# Designing a minibinder against YpdB

The target is the transcriptional regulatory protein YpdB from Escherichia coli O157:H7.

Target sequence: MKVIIVEDEFLAQQELSWLIKEHSQMEIVGTFDDGLDVLKFLQHNRVDAIFLDINIPSLDGVLLAQNISQFAHKPFIVFITAWKEHAVEAFELEAFDYILKPYQESRITGMLQKLEAAWQQQQTSSTPAATVTRENDTINLVKDERIIVTPINDIYYAEAHEKMTFVYTRRESYVMPMNITEFCSKLPPSHFFRCHRSFCVNLNKIREIEPWFNNTYILRLKDLDFEVPVSRSKVKEFRQLMHL

Starting binder sequence: SLMRIVHDTLKEIFDETMEAYRKANPDAGEEEIDRVAQEVLDILYPIRQPLRPIVKAIERLLNQ

Predicted starting complex, target first:
Amino acid sequence: MKVIIVEDEFLAQQELSWLIKEHSQMEIVGTFDDGLDVLKFLQHNRVDAIFLDINIPSLDGVLLAQNISQFAHKPFIVFITAWKEHAVEAFELEAFDYILKPYQESRITGMLQKLEAAWQQQQTSSTPAATVTRENDTINLVKDERIIVTPINDIYYAEAHEKMTFVYTRRESYVMPMNITEFCSKLPPSHFFRCHRSFCVNLNKIREIEPWFNNTYILRLKDLDFEVPVSRSKVKEFRQLMHL
Amino acid sequence: SLMRIVHDTLKEIFDETMEAYRKANPDAGEEEIDRVAQEVLDILYPIRQPLRPIVKAIERLLNQ
Repeated sequence: MKVIIVEDEFLAQQELSWLIKEHSQMEIVGTFDDGLDVLKFLQHNRVDAIFLDINIPSLDGVLLAQNISQFAHKPFIVFITAWKEHAVEAFELEAFDYILKPYQESRITGMLQKLEAAWQQQQTSSTPAATVTRENDTINLVKDERIIVTPINDIYYAEAHEKMTFVYTRRESYVMPMNITEFCSKLPPSHFFRCHRSFCVNLNKIREIEPWFNNTYILRLKDLDFEVPVSRSKVKEFRQLMHL
Repeated sequence: SLMRIVHDTLKEIFDETMEAYRKANPDAGEEEIDRVAQEVLDILYPIRQPLRPIVKAIERLLNQ
């Protein structure tokens, strides 16, 4: 599911991007701080949903939504805004949701779950061969000679140890009889990134990105105290992925 | 904060190490310098990890 964010405030844009990556399988294909740039992007690109602040430069967010609603392939429109006066207009435009700032994370995560479900239901109705193969993807991990079927999003990071790879969830560690390159290749590149020759990280589990020496980064994870380095050679790709 | 002091101290060590390396290897190219810098970062990174719980314990004592 391909989405865009339209928000002129950098911290708000980053917070929403993080919540989308943490609580959904959606792919953020663009972030915009100007409504005219959105219209230019949509001339050549199709998206499945748009997260839109009303108060953006160049073009009123309601007017932008009105223009987008006239498309033959209309994306889902979610307003995220401090302006409560436009809720009637959002209803008339058939917006998927209208969320007032400041918001609680539970309000956003609840909306994301409903939005992803609505999109999947639309796909299933139009394609009888569609299956639920992408939802709740799992990987087989080895522990104590047992195979533990593990949801992909339970993995926080992996670390290279000679010819083996240590895989970490919130409470457990697993030892995989393969090198980290091979292990990381089995993970979806939308959620996992080879940030260092010795580490692969779940992008949805990053809590904080701290600048480190030599224009590199240290990643602080949710729920774990372990810090994951981003090597110099990976910084450009990492910054692109995280919109830094 | 105490973690800021740890960060700044490690940064000083990194900068001095790289300065010394450049001085000893004036003909080193950009690729060699980047490789050496990453080796130094890989040495310094594990030092940071065990200091976090120590710093938290000290900060707790100071706030009694």

All structures and binding outcomes here are computed predictions, not measurements.

## The helices and the target's Phe213

Problem (trial 1). What is the expected effect of the binder mutations Leu44→Met, Arg48→Lys and Gln49→Val?

Solution. They are expected to have no effect on binding. The starting design has no reliable placement on the target, and these helix 2 mutations do not supply one, so there are no contacts to compare. The start remains the running best.

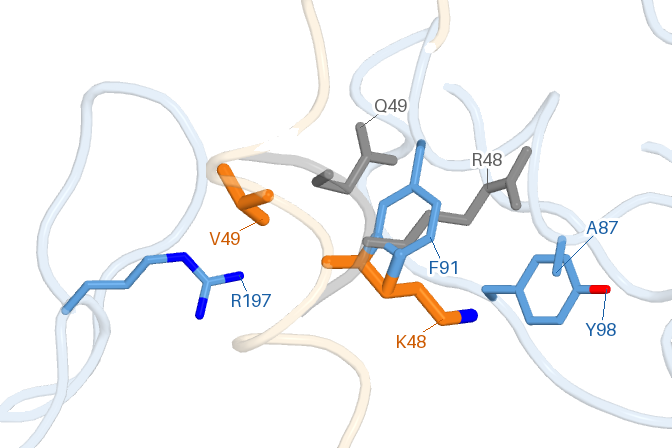
Arg48→Lys and Gln49→Val, with the old binder overlaid on the new pose, old side chains in gray, new ones in orange and target residues Ala87, Phe91, Tyr98 and Arg197 in blue. In every panel, a dashed line is a polar contact in that particular model; the text follows the consensus of the predictions, so the two can differ.

Problem (trial 2). Do Lys11→Gly and Ala24→Arg make the binder stickier?

Solution. Yes, it is predicted to be stickier, and both helix 1 mutations carry forward. The binder now adopts a defined pose, with Gly11 grazing the target's Phe213 and Arg24 making no lasting contact. Removing a long, charged side chain may make room for that aromatic ring, although neither mutation is tested alone.

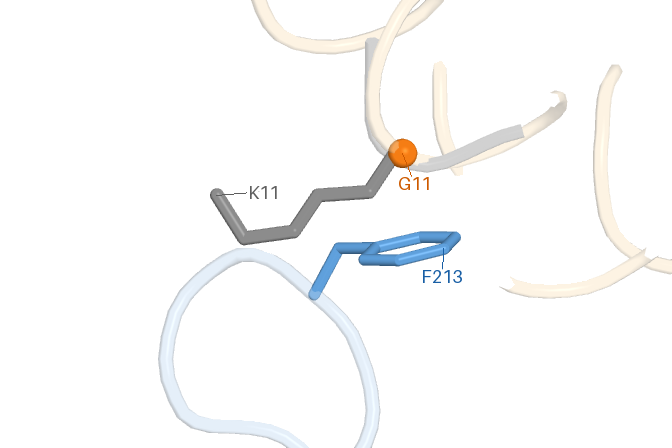
Lys11→Gly beside the target's Phe213.

## Helix 2 and the target's Glu227

Problem (trial 3). Would a variant with Ala37→Thr and Gln49→Met bind better or worse than the running best?

Solution. Neither; predicted binding is about the same, and the variant is dropped. Ala37 only brushes the target's Asn214, whereas Thr37 rests against Asn214 and Arg232. That arginine also gains contacts with the binder's Asp34 and Leu41. Met49 still meets the target's Phe226, but binder positions 45 and 49 lose their hydrogen bonds to the target's Glu227 backbone. Gains and losses plausibly cancel.

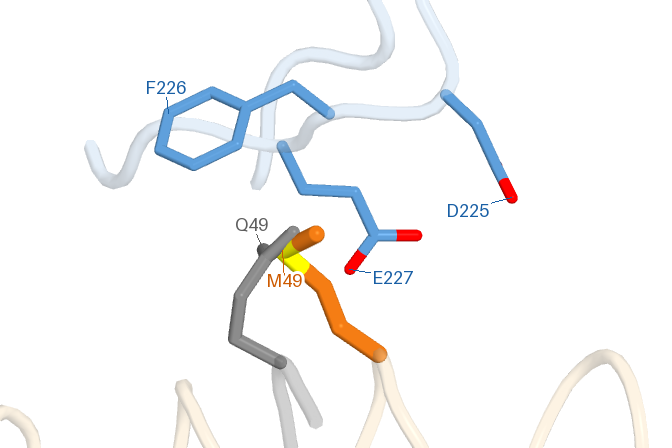
Gln49→Met with target residues Asp225, Phe226 and Glu227.

Problem (trial 4). How are Gly11→Tyr and Arg52→Gln expected to affect binding?

Solution. They are expected to diminish it greatly, and the pose becomes uncertain. Neutral glutamine cannot replace the salt bridge from Arg52 to the target's Glu227, while tyrosine adds bulk where glycine approaches the target's Phe213. Either change could be responsible.

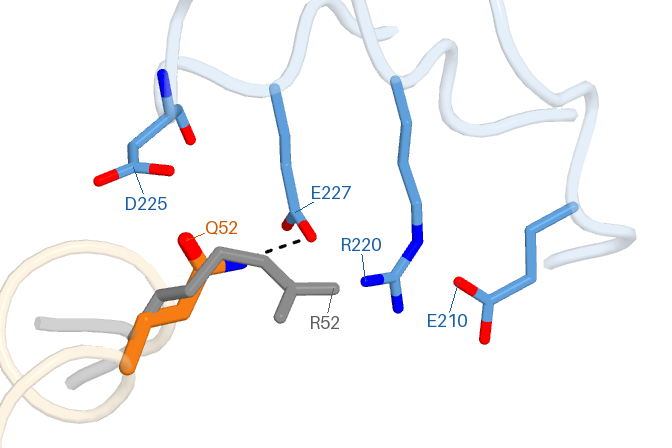
Arg52→Gln with target residues Glu210, Arg220, Asp225 and Glu227.

## The aromatic patch and its polar neighbours

Problem (trial 5). Do His7→Ile, Leu10→Glu and Arg48→Thr make the binder stickier?

Solution. No, it is predicted to be far less sticky, with no dependable pose. In the running best, His7 and Leu10 cover the target's Trp212 and Phe213, and Arg48 forms salt bridges with the target's Glu210 and Glu227. Glutamate is probably a poor partner for the aromatic rings, and threonine lacks arginine's reach and charge.

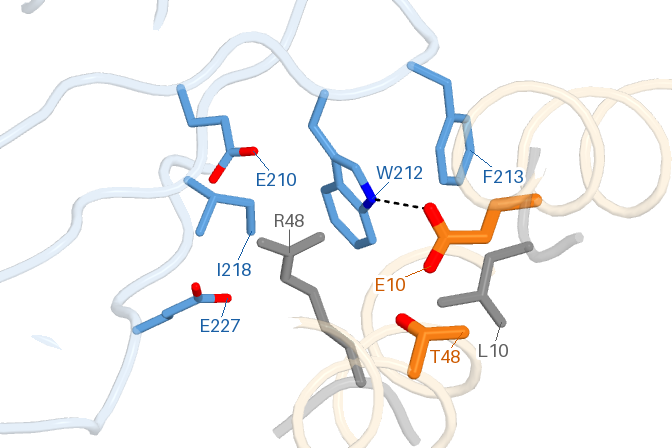
Leu10→Glu and Arg48→Thr with target residues Glu210, Trp212, Phe213 and Glu227.

Problem (trial 6). Would Ala37→Ile, Lys56→Pro and Ala57→Glu give better or worse binding than the running best?

Solution. Predicted binding is worse, and the binder cannot be placed reliably. Proline removes the salt bridge from Lys56 to the target's Asp225 and may distort helix 2. Ala57 has no stable contact to lose, and Ala37 only skims the target's Asn214, but the three effects cannot be separated.

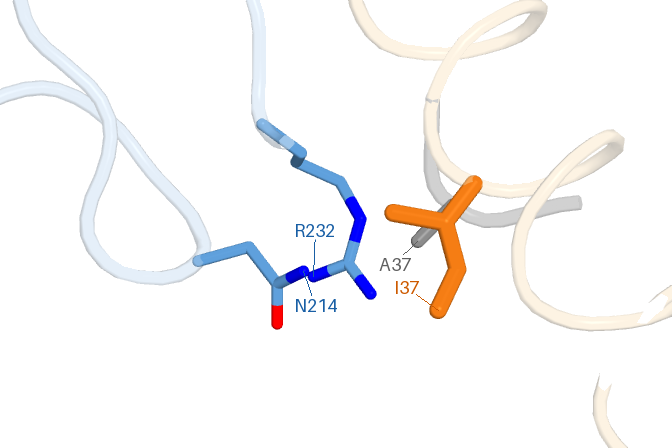
Ala37→Ile with target residues Asn214 and Arg232.

Problem (trial 7). What effect is expected from His7→Trp, Asp42→Gln and Tyr45→His?

Solution. Binding is expected to fall sharply, and no clear pose remains. In the running best, His7 touches the target's aromatic pair, and Asp42 makes a hydrogen bond to the target's His196 and a salt bridge to its Arg197. Tyr45 lies among the target's Phe199, Ile218 and Pro229 while hydrogen bonding to its Glu227 backbone. Crowding at position 7, lost charge at 42 and shorter reach at 45 could each contribute.

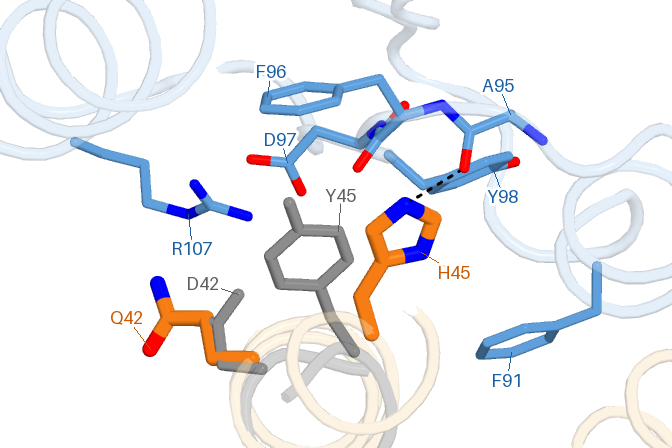
Tyr45→His and Asp42→Gln, with the old binder overlaid on the new pose, near target residues Phe91, Phe96, Asp97, Tyr98 and Arg107.

Problem (trial 8). Is the binder stickier with Ala37→Ile and Gln49→Arg?

Solution. No, it is modelled as less sticky, and its position is unresolved. Gln49 leans on the target's Phe226 and hydrogen bonds to its Glu227 backbone, an arrangement that the longer arginine may not fit. An effect of isoleucine near the target's Asn214 cannot be excluded. The trial 2 design remains the running best.

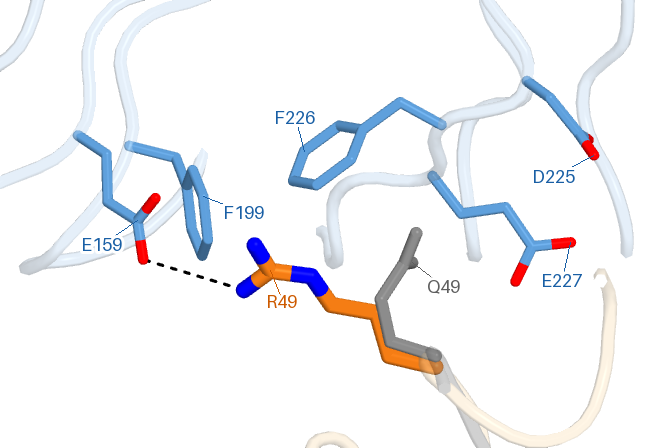
Gln49→Arg with target residues Phe199, Asp225, Phe226 and Glu227.

## The helix 2 backbone and the target's Arg232

Problem (trial 9). Would a variant with Pro46→Glu, Pro50→Gly and Val55→Ala bind better or worse than the running best?

Solution. It is predicted to bind far better, and all three mutations carry forward. None of these positions holds a steady target contact before or after. Proline lacks the amide hydrogen that a helix uses for backbone bonding, so removing two may let helix 2 sit more favorably, though Ala55 could also matter. The binder's Leu41 now reaches the target's Asn214, and Arg48 meets the target's Ile218, while Tyr45 and Gln49 give up some packing.

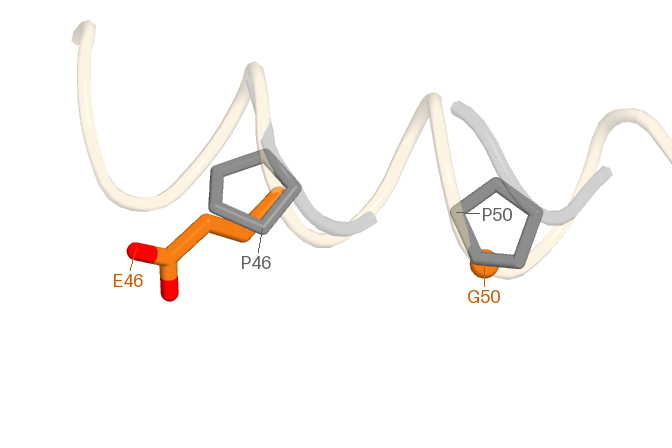
Pro46→Glu and Pro50→Gly, with no target residue close enough to draw.

Problem (trial 10). What are Lys23→Glu and Ala37→Ile expected to do to binding?

Solution. They are expected to enhance it slightly, and both join the running best. Ile37 nestles against the target's Asn214 and Arg232, where alanine only grazes the former, and the binder's Leu41 also reaches Arg232. Position 23 stays out of steady contact, so fuller packing is the likelier cause. The setbacks with Ile37 in trials 6 and 8 may therefore reflect its companion mutations or the earlier, proline-containing helix.

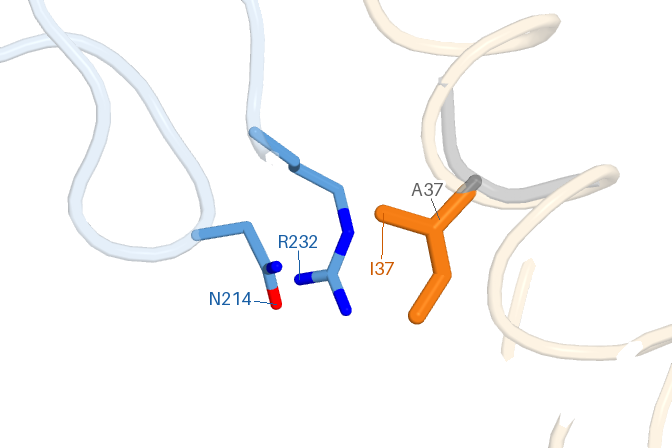
Ala37→Ile beside the target's Asn214 and Arg232.

## The central contact surface

Problem (trial 11). Do Tyr45→Trp and Ile47→Ala make the binder stickier?

Solution. No, it is predicted to be less sticky. Trp45 spreads across the target's Phe199, Ile218, Phe226 and Pro229 but loses tyrosine's hydrogen bond to the Glu227 backbone. Broader hydrophobic contact apparently does not repay that loss. Position 47 makes no steady contact in either form, although shrinking it could affect the binder's fold.

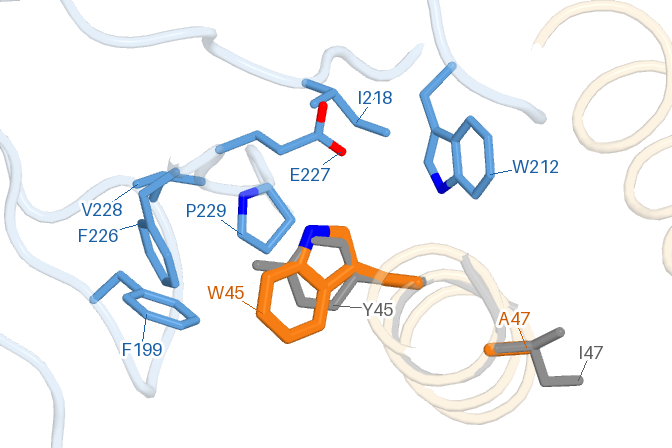
Tyr45→Trp and Ile47→Ala with target residues Phe199, Ile218, Phe226, Glu227 and Pro229.

Problem (trial 12). Would Gly11→Lys and Ile37→Ala give better or worse binding than the running best?

Solution. Computed binding is far worse. Lys11 presses against the target's Phe213, while Ala37 keeps contact with the target's Arg232 but loses Asn214. The binder's Leu41, Leu44 and Tyr45 now meet the target's Trp212, suggesting a shifted fit. Together with trials 2 and 4, this hints that position 11 needs to stay small, even though lysine makes more contact there.

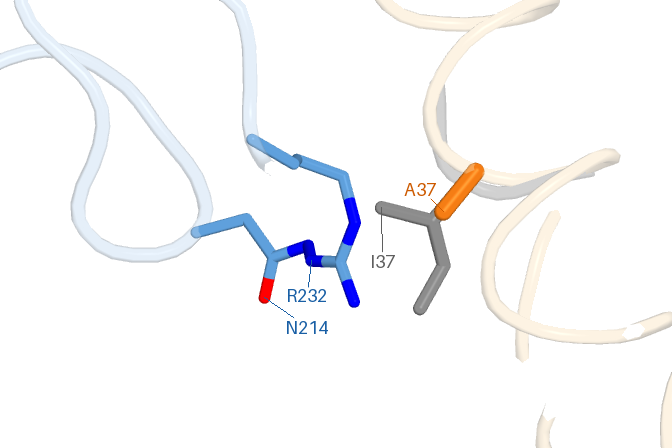
Ile37→Ala with target residues Asn214 and Arg232.

## Charges in and around the interface

Problem (trial 13). What is the expected effect of Glu19→Ala and Glu32→Arg?

Solution. Essentially no effect is expected, and neither mutation is kept. Neither position engages the target steadily before or after. A salt bridge appears between the binder's Glu39 and the target's Arg197, without evident benefit.

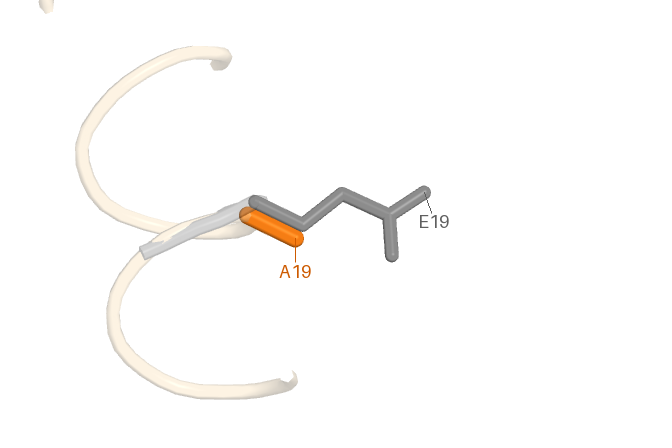
Glu19→Ala, with no target residue near enough to show.

Problem (trial 14). Is the binder stickier with Ile37→Tyr, Arg48→Ile and Arg52→His?

Solution. No, it is predicted to be far less sticky. Tyr37 retains contact with the target's Asn214 and Arg232. Ile48 touches the target's Trp212 and Phe213 but forfeits the salt bridges to Glu210 and Glu227. His52 offers a hydrogen bond to the target's Glu227 in place of salt bridges to Asp225 and Glu227. Lost charge pairing is the likeliest explanation, and helix 1 also loses much of its hold on the aromatic pair.

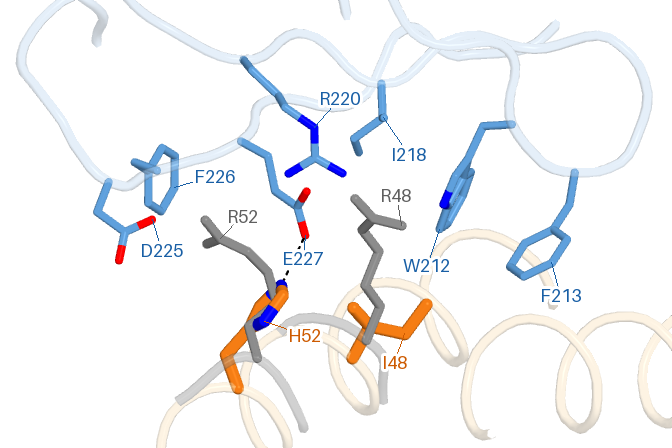
Arg48→Ile and Arg52→His with target residues Trp212, Phe213, Asp225 and Glu227.

## The whole interface

The overall best is the trial 10 design, predicted to bind far better than the start through a confidently modelled interface. It combines Lys11→Gly, Lys23→Glu, Ala24→Arg, Ala37→Ile, Pro46→Glu, Pro50→Gly and Val55→Ala.

Final binder sequence: SLMRIVHDTLGEIFDETMEAYRERNPDAGEEEIDRVIQEVLDILYEIRQGLRPIAKAIERLLNQ

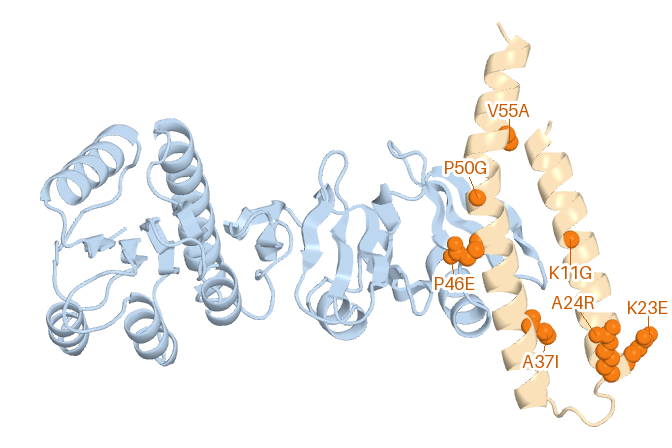
The final complex, with the target in pale blue, the binder in pale orange and side chains that differ from the start as orange spheres.

Because every trial combines mutations, preferences at single positions are inferences. The predictions favor covering the target's Trp212 and Phe213 with aromatic and nonpolar side chains, here the binder's His7, Leu10, Phe14, Leu41 and Leu44, with Gly11 leaving room. The target's acidic Glu210, Asp225 and Glu227 call for long, positive partners, supplied by Arg48, Arg52 and Lys56.

Hydrogen bonds from the binder's Tyr45 and Gln49 to the target's Glu227, and from Asp42 to the target's His196, also appear worth keeping. Around the target's Arg232, the favored binder offers a negative Asp34, a branched Ile37 and a hydrogen-bonding Gln38. The predictions argue against bulk at binder position 11, charge at 10, replacing Tyr45, removing the positive charges at 48, 52 and 56, and placing proline within helix 2.